# A helical minibinder against a Bacteroidales ASCH domain protein

The target, an ASCH domain-containing protein from Bacteroidales: MKPTKENTLYLTIKQVYFDAIVAGLKKEEYREIKNTTYKKYLEVDEEGWPLYHSGLIDAENPLLGDLCIWNNGVYPYVANQKWEYLSLAVGYAKARDTAIVEIEDITFEPLTDKEGHFARFSVSDDDEAKLDANGEYCFWLAVFHLGKVVEVHRK

The starting design, a 94-residue minibinder: DLEDMISDVFEYLVKKYPDKEDEIEDFIDDLIEYFLPDGFDGDPQSFVDKMKENPDKLAEEMKKEGYFEGFSLETVKKLMDEIIKAAEKFIENQ

The predicted pose of the binder on its target:
């Protein structure tokens, strides 16, 4: 397989993390899943709803479709399968470092602070009391597990 | 193309605010994440048209969604205006 426009996800990254990835020292790259970005990380249906693994969530769950669903720490949605590579760039200057890196897998983790507490909750008014009582919402990170560095261009 | 326009806008802002390259990069990161989730697909005019529709409302909505952390709303609105003008100048010069 070769990198193409259709199978390669473009990401901007800071120099320190770029250098660690190219050196083979950093094997994971993290991105927060937001209401405005989730289609980059998740497979969606024709209407834009996240597809889910039927065995990971009860189909009658009223939170199905909510990006912030806790589901006992198991994210039920399907990772976007088109991405085989990351294209990384350090900033936006015309002369900048770039690399292309294989994606071995995409997994998900809850977004937590240093103490392991959820970083943010959904602020839906319909679910506020339920969220406070049960802590059933969290924000999630997409985790890109990195394979071979196939191209590097230093400025 | 769209990537060249973003580079020109970035370099213009860094020249205007030389002490603020990291902050400008963070700002542009958030714009790209919001508007260009599939990378630099699309044309420069479409990007500019989306920003110009209601830039003050856009700034408010993006702040509400967690973008532009570390920037005041007033600064976001000012930078958006500067970016729109720089991008329009890029398009005129193509």
């Amino acid at each position: 397989m070769k990198p193409t426009k259709e199978n390669t996800l473009y990401l901007t990254i800071k120099q320190v993390y770029f250098d660690a990835i190219v050196a083979g020292l950093k094997k994971e790259e993290y991105r927060e899943i937001k209401n405005t970005t989730y289609k980059k990380y998740l497979e969606v249906d024709e209407e834009g709803w996240p597809l889910y693994h039927s065995g990971l969530i009860d189909a009658e769950n009223p939170l199905l479709g909510d990006l912030c669903i806790w589901n006992n720490g198991v994210y039920p949605y399907v990772a976007n399968q088109k991405w085989e590579y990351l294209s990384l760039a350090v900033g936006y200057a015309k002369a900048r470092d770039t690399a292309i890196v294989e994606i071995e897998d995409i997994t998900f983790e809850p977004l937590t602070d240093k103490e392991g507490h959820f970083a943010r909750f959904s602020v839906s008014d319909d679910d506020e009391a339920k969220l406070d009582a049960n802590g059933e919402y969290c924000f999630w990170l997409a985790v890109f597990h990195l394979g071979k560095v196939v191209e590097v261009h230093r400025k | 193309d769209l990537e060249d326009m973003i580079s020109d806008v970035f370099e213009y802002l860094v020249k205007k605010y030389p002490d603020k390259e990291d902050e400008i990069e963070d700002f542009i990161d958030d714009l790209i994440e919001y508007f260009l989730p599939d990378g630099f697909d699309g044309d420069p005019q479409s990007f500019v048209d989306k920003m110009k529709e209601n830039p003050d409302k856009l700034a408010e909505e993006m702040k509400k969604e967690g973008y532009f952390e570390g920037f005041s709303l007033e600064t976001v609105k000012k930078l958006m205006d500067e970016i729109i003008k720089a991008a329009e100048k890029f398009i005129e010069n193509q």

The site consists mostly of loops. The target's Y92 sits against the binder's first two helices, touched by I6, F10, E25, I28, D29 and I32. Around it are the target's basic K14, K94 and R96, each paired with an acidic binder residue. A second target stretch, from K34 to K40, meets the end of binder helix 2 and nearby loops.

Every structure and binding effect here is computed, and none is measured. Each variant is built on the best design so far, the working design, and compared with it.

## Around the target's Y92

The first swap is D29T, in binder helix 2, where the aspartate hydrogen-bonds to the target's Y92 and packs against it. In the model, it appears to enhance binding. Threonine keeps both interactions, while binder D22 and E25 add contacts with the target's K14; E25 loses its bond to the target's G91 backbone, and binder F40 leaves the target's Y10. A plausible reading is that threonine supplies a hydrogen bond without holding a charge against an aromatic ring. T29 is carried forward.

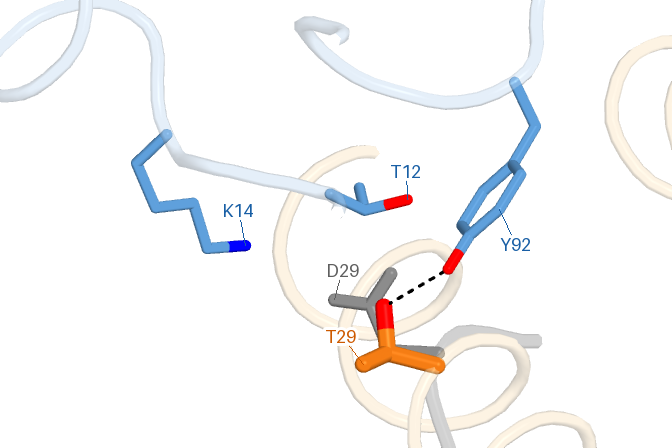
D29T near target T12, K14 and Y92, with the old side chain in gray, the new one in orange and target residues in blue. Dashes in these pictures mark polar contacts in a single prediction; some don't hold up in repeat predictions, and the text doesn't count them.

The next variant pairs S7D with Y67F. Binder S7, in helix 1, hydrogen-bonds to the backbone of the target's Y92 and packs on K94, while the binder's loop residue Y67 lies against the target's K34 and hydrogen-bonds to T36. Relative to the working design, the pair makes the predicted interaction much weaker, and the binder can no longer be placed reliably. Each swap removes a hydroxyl that was making a hydrogen bond, so either could be responsible. Neither is kept.

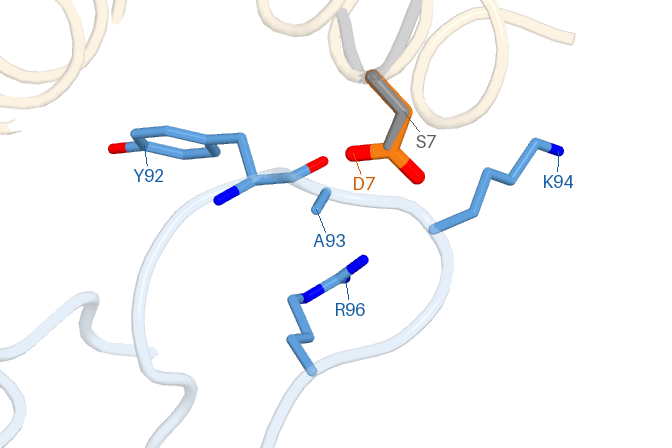
S7D with target Y92, A93, K94 and R96, the variant laid onto the earlier design's pose.

## The end of helix 2 and the target's T37

E33S shortens a binder glutamate that rests on the target's T37. This variant is predicted to be a worse binder than the working design. Serine only grazes the target's T36, T37 and K40, and binder D22 loses its backbone hydrogen bond to the target's K14. Lost reach may matter, as may lost negative charge near the target's K34 and K40. The glutamate stays.

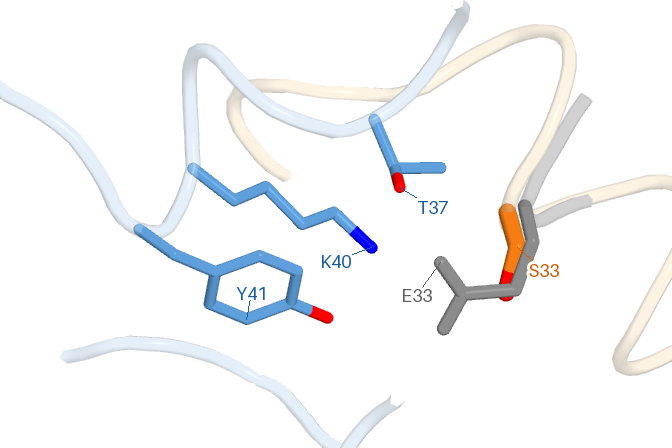
E33S beside target T37, K40 and Y41.

E33L comes with Y67S, changing both the binder residue on the target's T37 and the tyrosine on its K34 and T36. The modeled interaction is weakened. Leucine does pack on the target's T37 and K40, and binder E65 reaches the target's N35, but S67 hardly meets its old partners. Losing the ring or losing the acid could account for the result, and both swaps are dropped.

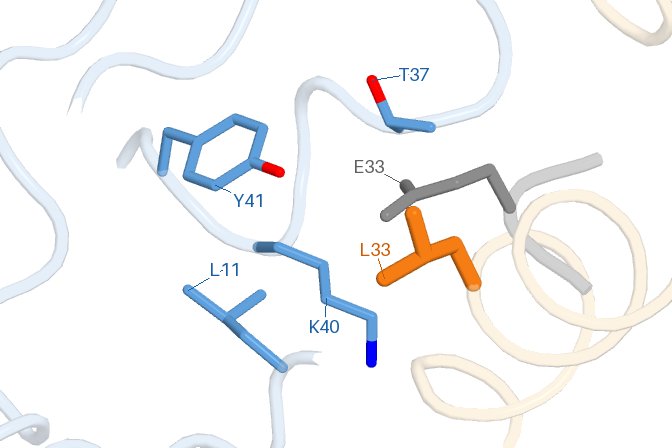
E33L among target L11, T37, K40 and Y41.

E33K is combined with E65D, which shortens a binder helix 4 glutamate that just brushes the target's N35 and T36. Together they appear to impair modeled binding. K33 makes only glancing contact with the target's T36 and T37, D65 has no lasting partner, and binder Y67 stops packing on the target's K34. A positive charge probably suits this lysine-flanked patch poorly, though E65D may contribute. The working design stands.

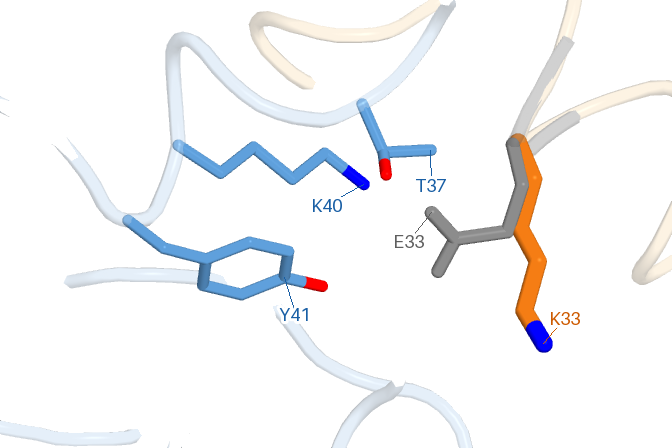
E33K with target T37, K40 and Y41.

## The flanks of the site

In binder helix 1, E3K and S7Y replace the glutamate that forms a salt bridge with the target's R96 and the serine bonded to its Y92 backbone. The pair makes the predicted interaction weaker. Y7 packs on the target's Y92, K94 and R96 and hydrogen-bonds to R96, but the serine's backbone bond is gone, K3 finds no partner, and binder E11 lets go of the target's A93 and K94. The new ring apparently cannot repay those losses, or may cause some of them. Neither swap is retained.

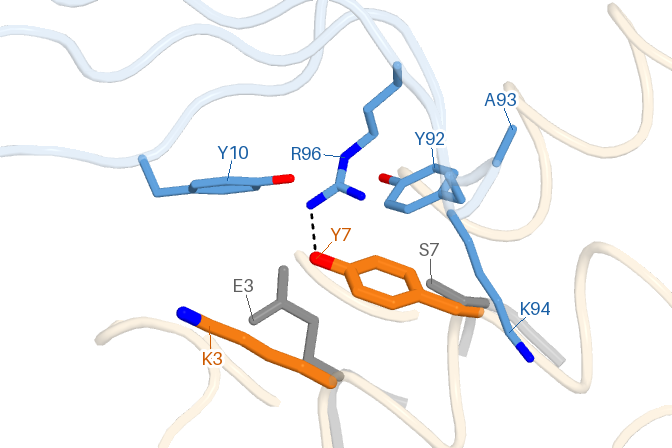
S7Y and E3K near target Y92, A93, K94 and R96.

E69R reverses the charge of a binder loop residue that has no consistent contact with the target. This variant is predicted to bind about as well as the working design. The arginine forms a salt bridge with the target's E32, and binder E25 regains its bond to the target's G91 backbone, while binder E33 slips off the target's T37. These changes may offset one another, and an exposed salt bridge is often worth little because water competes for both charges. The swap is not adopted here.

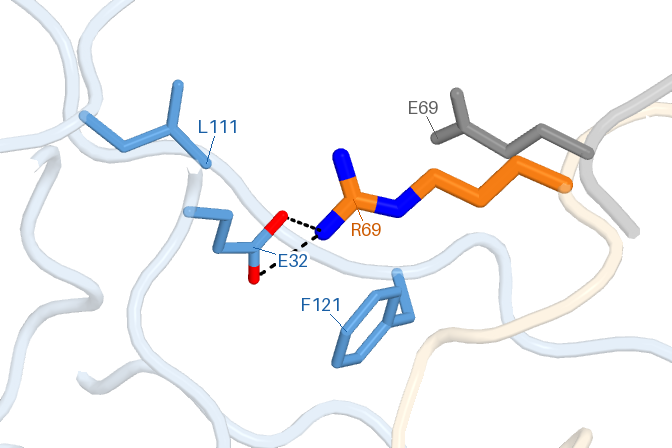
E69R with target E32, L111 and F121.

## Along helices 1 and 2

F10Y and E33R change the binder phenylalanine lying against the target's Y92 and A93, along with the glutamate on its T37. The predicted interaction is greatly weakened. No dependable binding pose emerges, so there are no new contacts to interpret. An added hydroxyl in a packed spot and a charge reversal near lysines are both suspects, and both are discarded.

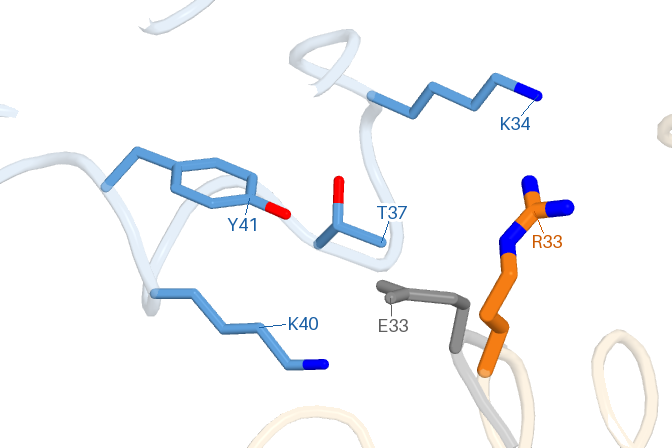
E33R near target K34, T37, K40 and Y41.

E25K alters a binder helix 2 glutamate that packs on the target's K14, G91 and Y92 and forms a salt bridge with K14. It appears to impair binding in the model. The lysine touches only the target's G91, and binder D22 loses its bond to K14 too. The likely cause is a like charge facing the target's K14, together with reduced packing. E25 remains.

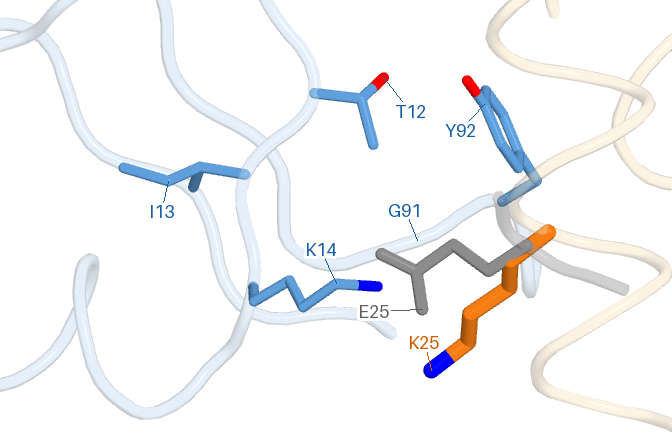
E25K beside target T12, I13, K14, G91 and Y92.

Now E33R is made alone, again replacing the binder glutamate on the target's T37. It makes the predicted interaction much weaker, with no trustworthy placement of the binder. This swap is therefore enough to explain the earlier result with F10Y, whose own effect remains unknown. A bulky cation near the target's K34 and K40 is the probable difficulty, and it is rejected.

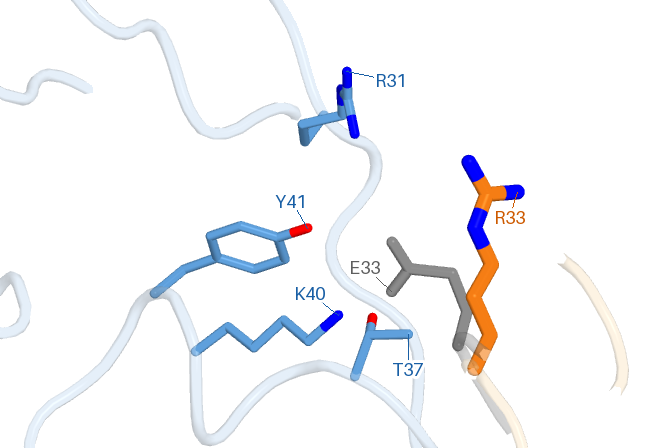
E33R with target R31, T37, K40 and Y41.

T29I replaces the binder threonine that packs on and hydrogen-bonds to the target's Y92. The variant is predicted to be a far worse binder than the working design. Isoleucine still packs on Y92 and also reaches the target's T12, but it cannot make the hydrogen bond. Since both side chains are branched at the beta carbon, the result suggests that the polar group matters more than extra packing, though added bulk may also hurt. Threonine stays.

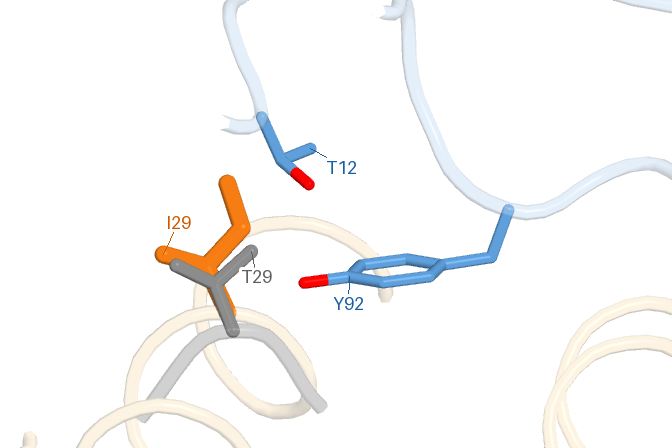
T29I against target T12 and Y92.

T29Q and E33Q put glutamine at the binder positions facing the target's Y92 and T37, respectively. The modeled interaction is severely weakened, and the complex has no reliable pose. Glutamine may be too long to reproduce the threonine's hydrogen bond, and at position 33 it keeps the shape but removes the charge. The two effects cannot be separated, and neither swap goes forward.

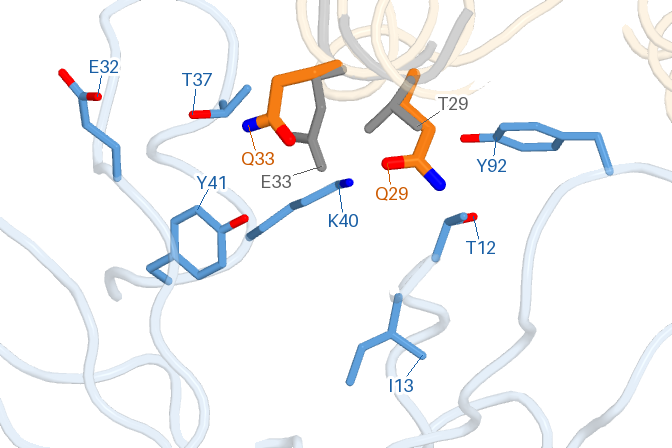
E33Q and T29Q with target T12, T37, K40 and Y92, the variant laid onto the earlier design's pose.

E25Y and E33M replace the binder glutamate paired with the target's K14 and the one resting on its T37. Together they appear to impair predicted binding. Yet Y25 fits extensively: it hydrogen-bonds to the target's T12 side chain and to the backbone of T12 and I13, and packs on those residues as well as K14, G91 and Y92. M33 still touches the target's T37, while binder D41 loses a salt bridge to the target's K5. Removing acids from a basic surface may outweigh the new contacts. The working design is unchanged.

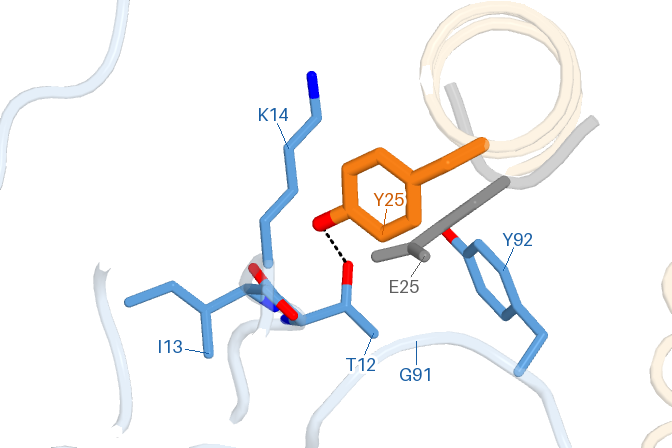
E25Y among target T12, I13, K14, G91 and Y92.

E25Y is then paired with F10W, so the binder's partner for the target's K14 changes along with its ring on Y92 and A93. This combination makes the predicted interaction stronger. Y25 repeats the contacts just described, and W10 packs where the phenylalanine did. Binder D30 and E33 both gain salt bridges to the target's K34, although binder E11 loses its hold on the target's A93 and K94. Larger rings around the target's Y92, with E33 still acidic, plausibly explain the gain, but neither swap is tested alone. Both join the working design.

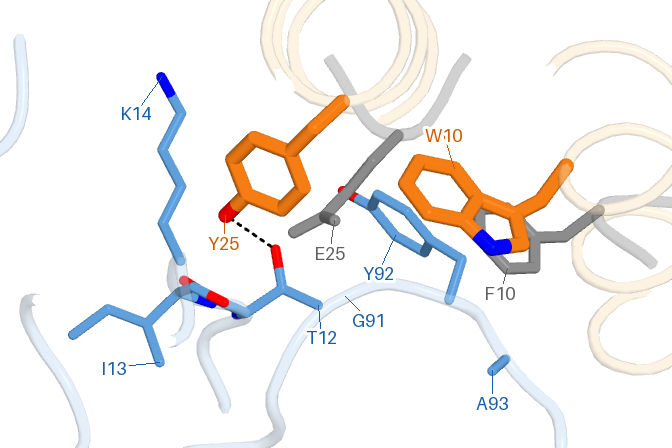
E25Y and F10W around target T12, I13, K14, G91, Y92 and A93.

## The binder's loop and helical scaffold

L31V, in binder helix 2, is made together with E69R in the loop; neither original residue has a persistent target contact. The variant is predicted to be a better binder than the working design. V31 stays out of the interface, while R69 forms its salt bridge with the target's E32 and now also packs on L111 and F139. Binder E65 gains a hydrogen bond to the target's N35, and binder P37 meets the target's T36. E69R alone made little difference on the earlier design, so L31V or the intervening swaps may help seat the arginine. Both swaps are carried forward.

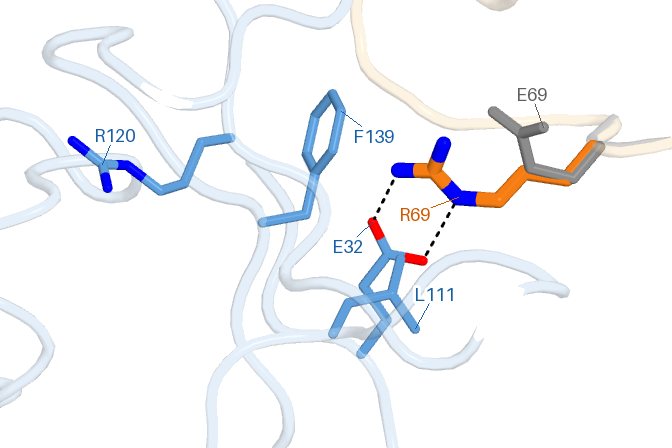
E69R with target E32, L111, R120 and F139.

V76A trims a residue in binder helix 5 that makes no sustained contact with the target. The predicted interaction is preserved. Alanine is likewise out of contact, which probably explains the indifference, and the valine is kept.

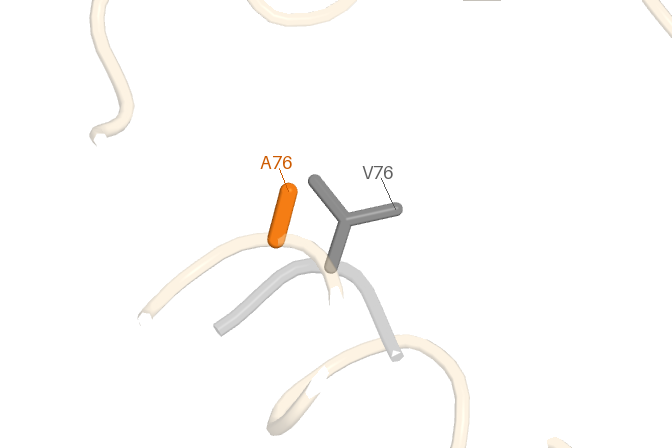
V76A, with no target residue close enough to be drawn.

K77I exchanges a lysine in the same helix, also without a regular target partner, for a hydrophobic residue. It appears to leave modeled binding essentially unaffected. Isoleucine gains no contact, so the change presumably lies too far from the site to matter. The lysine is retained.

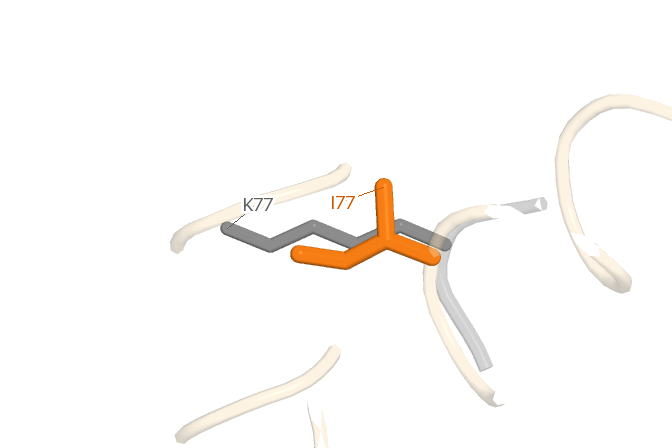
K77I, with no target residue near enough to be shown.

## What this target wants from a binder

The best design overall carries F10W, E25Y, D29T, L31V and E69R: DLEDMISDVWEYLVKKYPDKEDEIYDFITDVIEYFLPDGFDGDPQSFVDKMKENPDKLAEEMKKEGYFRGFSLETVKKLMDEIIKAAEKFIENQ

It is predicted to bind far better than the starting design, and its interface is modeled with confidence.

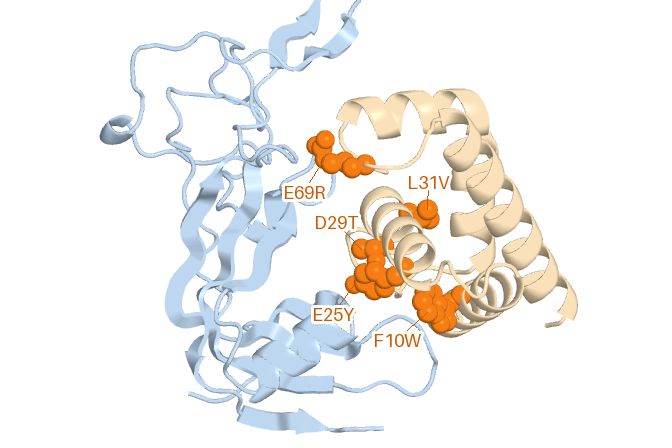
The whole final complex, with the target in pale blue, the binder in pale orange and the side chains that differ from the start as orange spheres.

The predictions favor enclosing the target's Y92 with hydrophobic and aromatic side chains, here the binder's I6, W10, Y25, I28 and I32, with short hydrogen-bonding residues alongside. Threonine does best among the residues tried at binder position 29, and S7 bonds to the target's backbone. Y25 extends this patch to the target's T12 and I13, though its benefit appears only in company with W10.

Around that center, the models favor acids facing the target's basic residues: binder E3 opposite R96, D26 opposite K14, and D30 and E33 opposite K34. Every variant that replaces E33 is predicted to bind worse. Binder Y67 offers a ring to the target's K34 and a hydroxyl to its T36, although it and S7 are changed only in paired swaps. A positive charge is accommodated at binder position 69, where arginine meets the target's E32, L111 and F139.

The predictions argue against positive charges at binder positions 25 and 33, and against trading the hydrogen bond at position 29 for hydrophobic bulk. The swaps tried at positions 76 and 77, away from the interface, offer no predicted gain.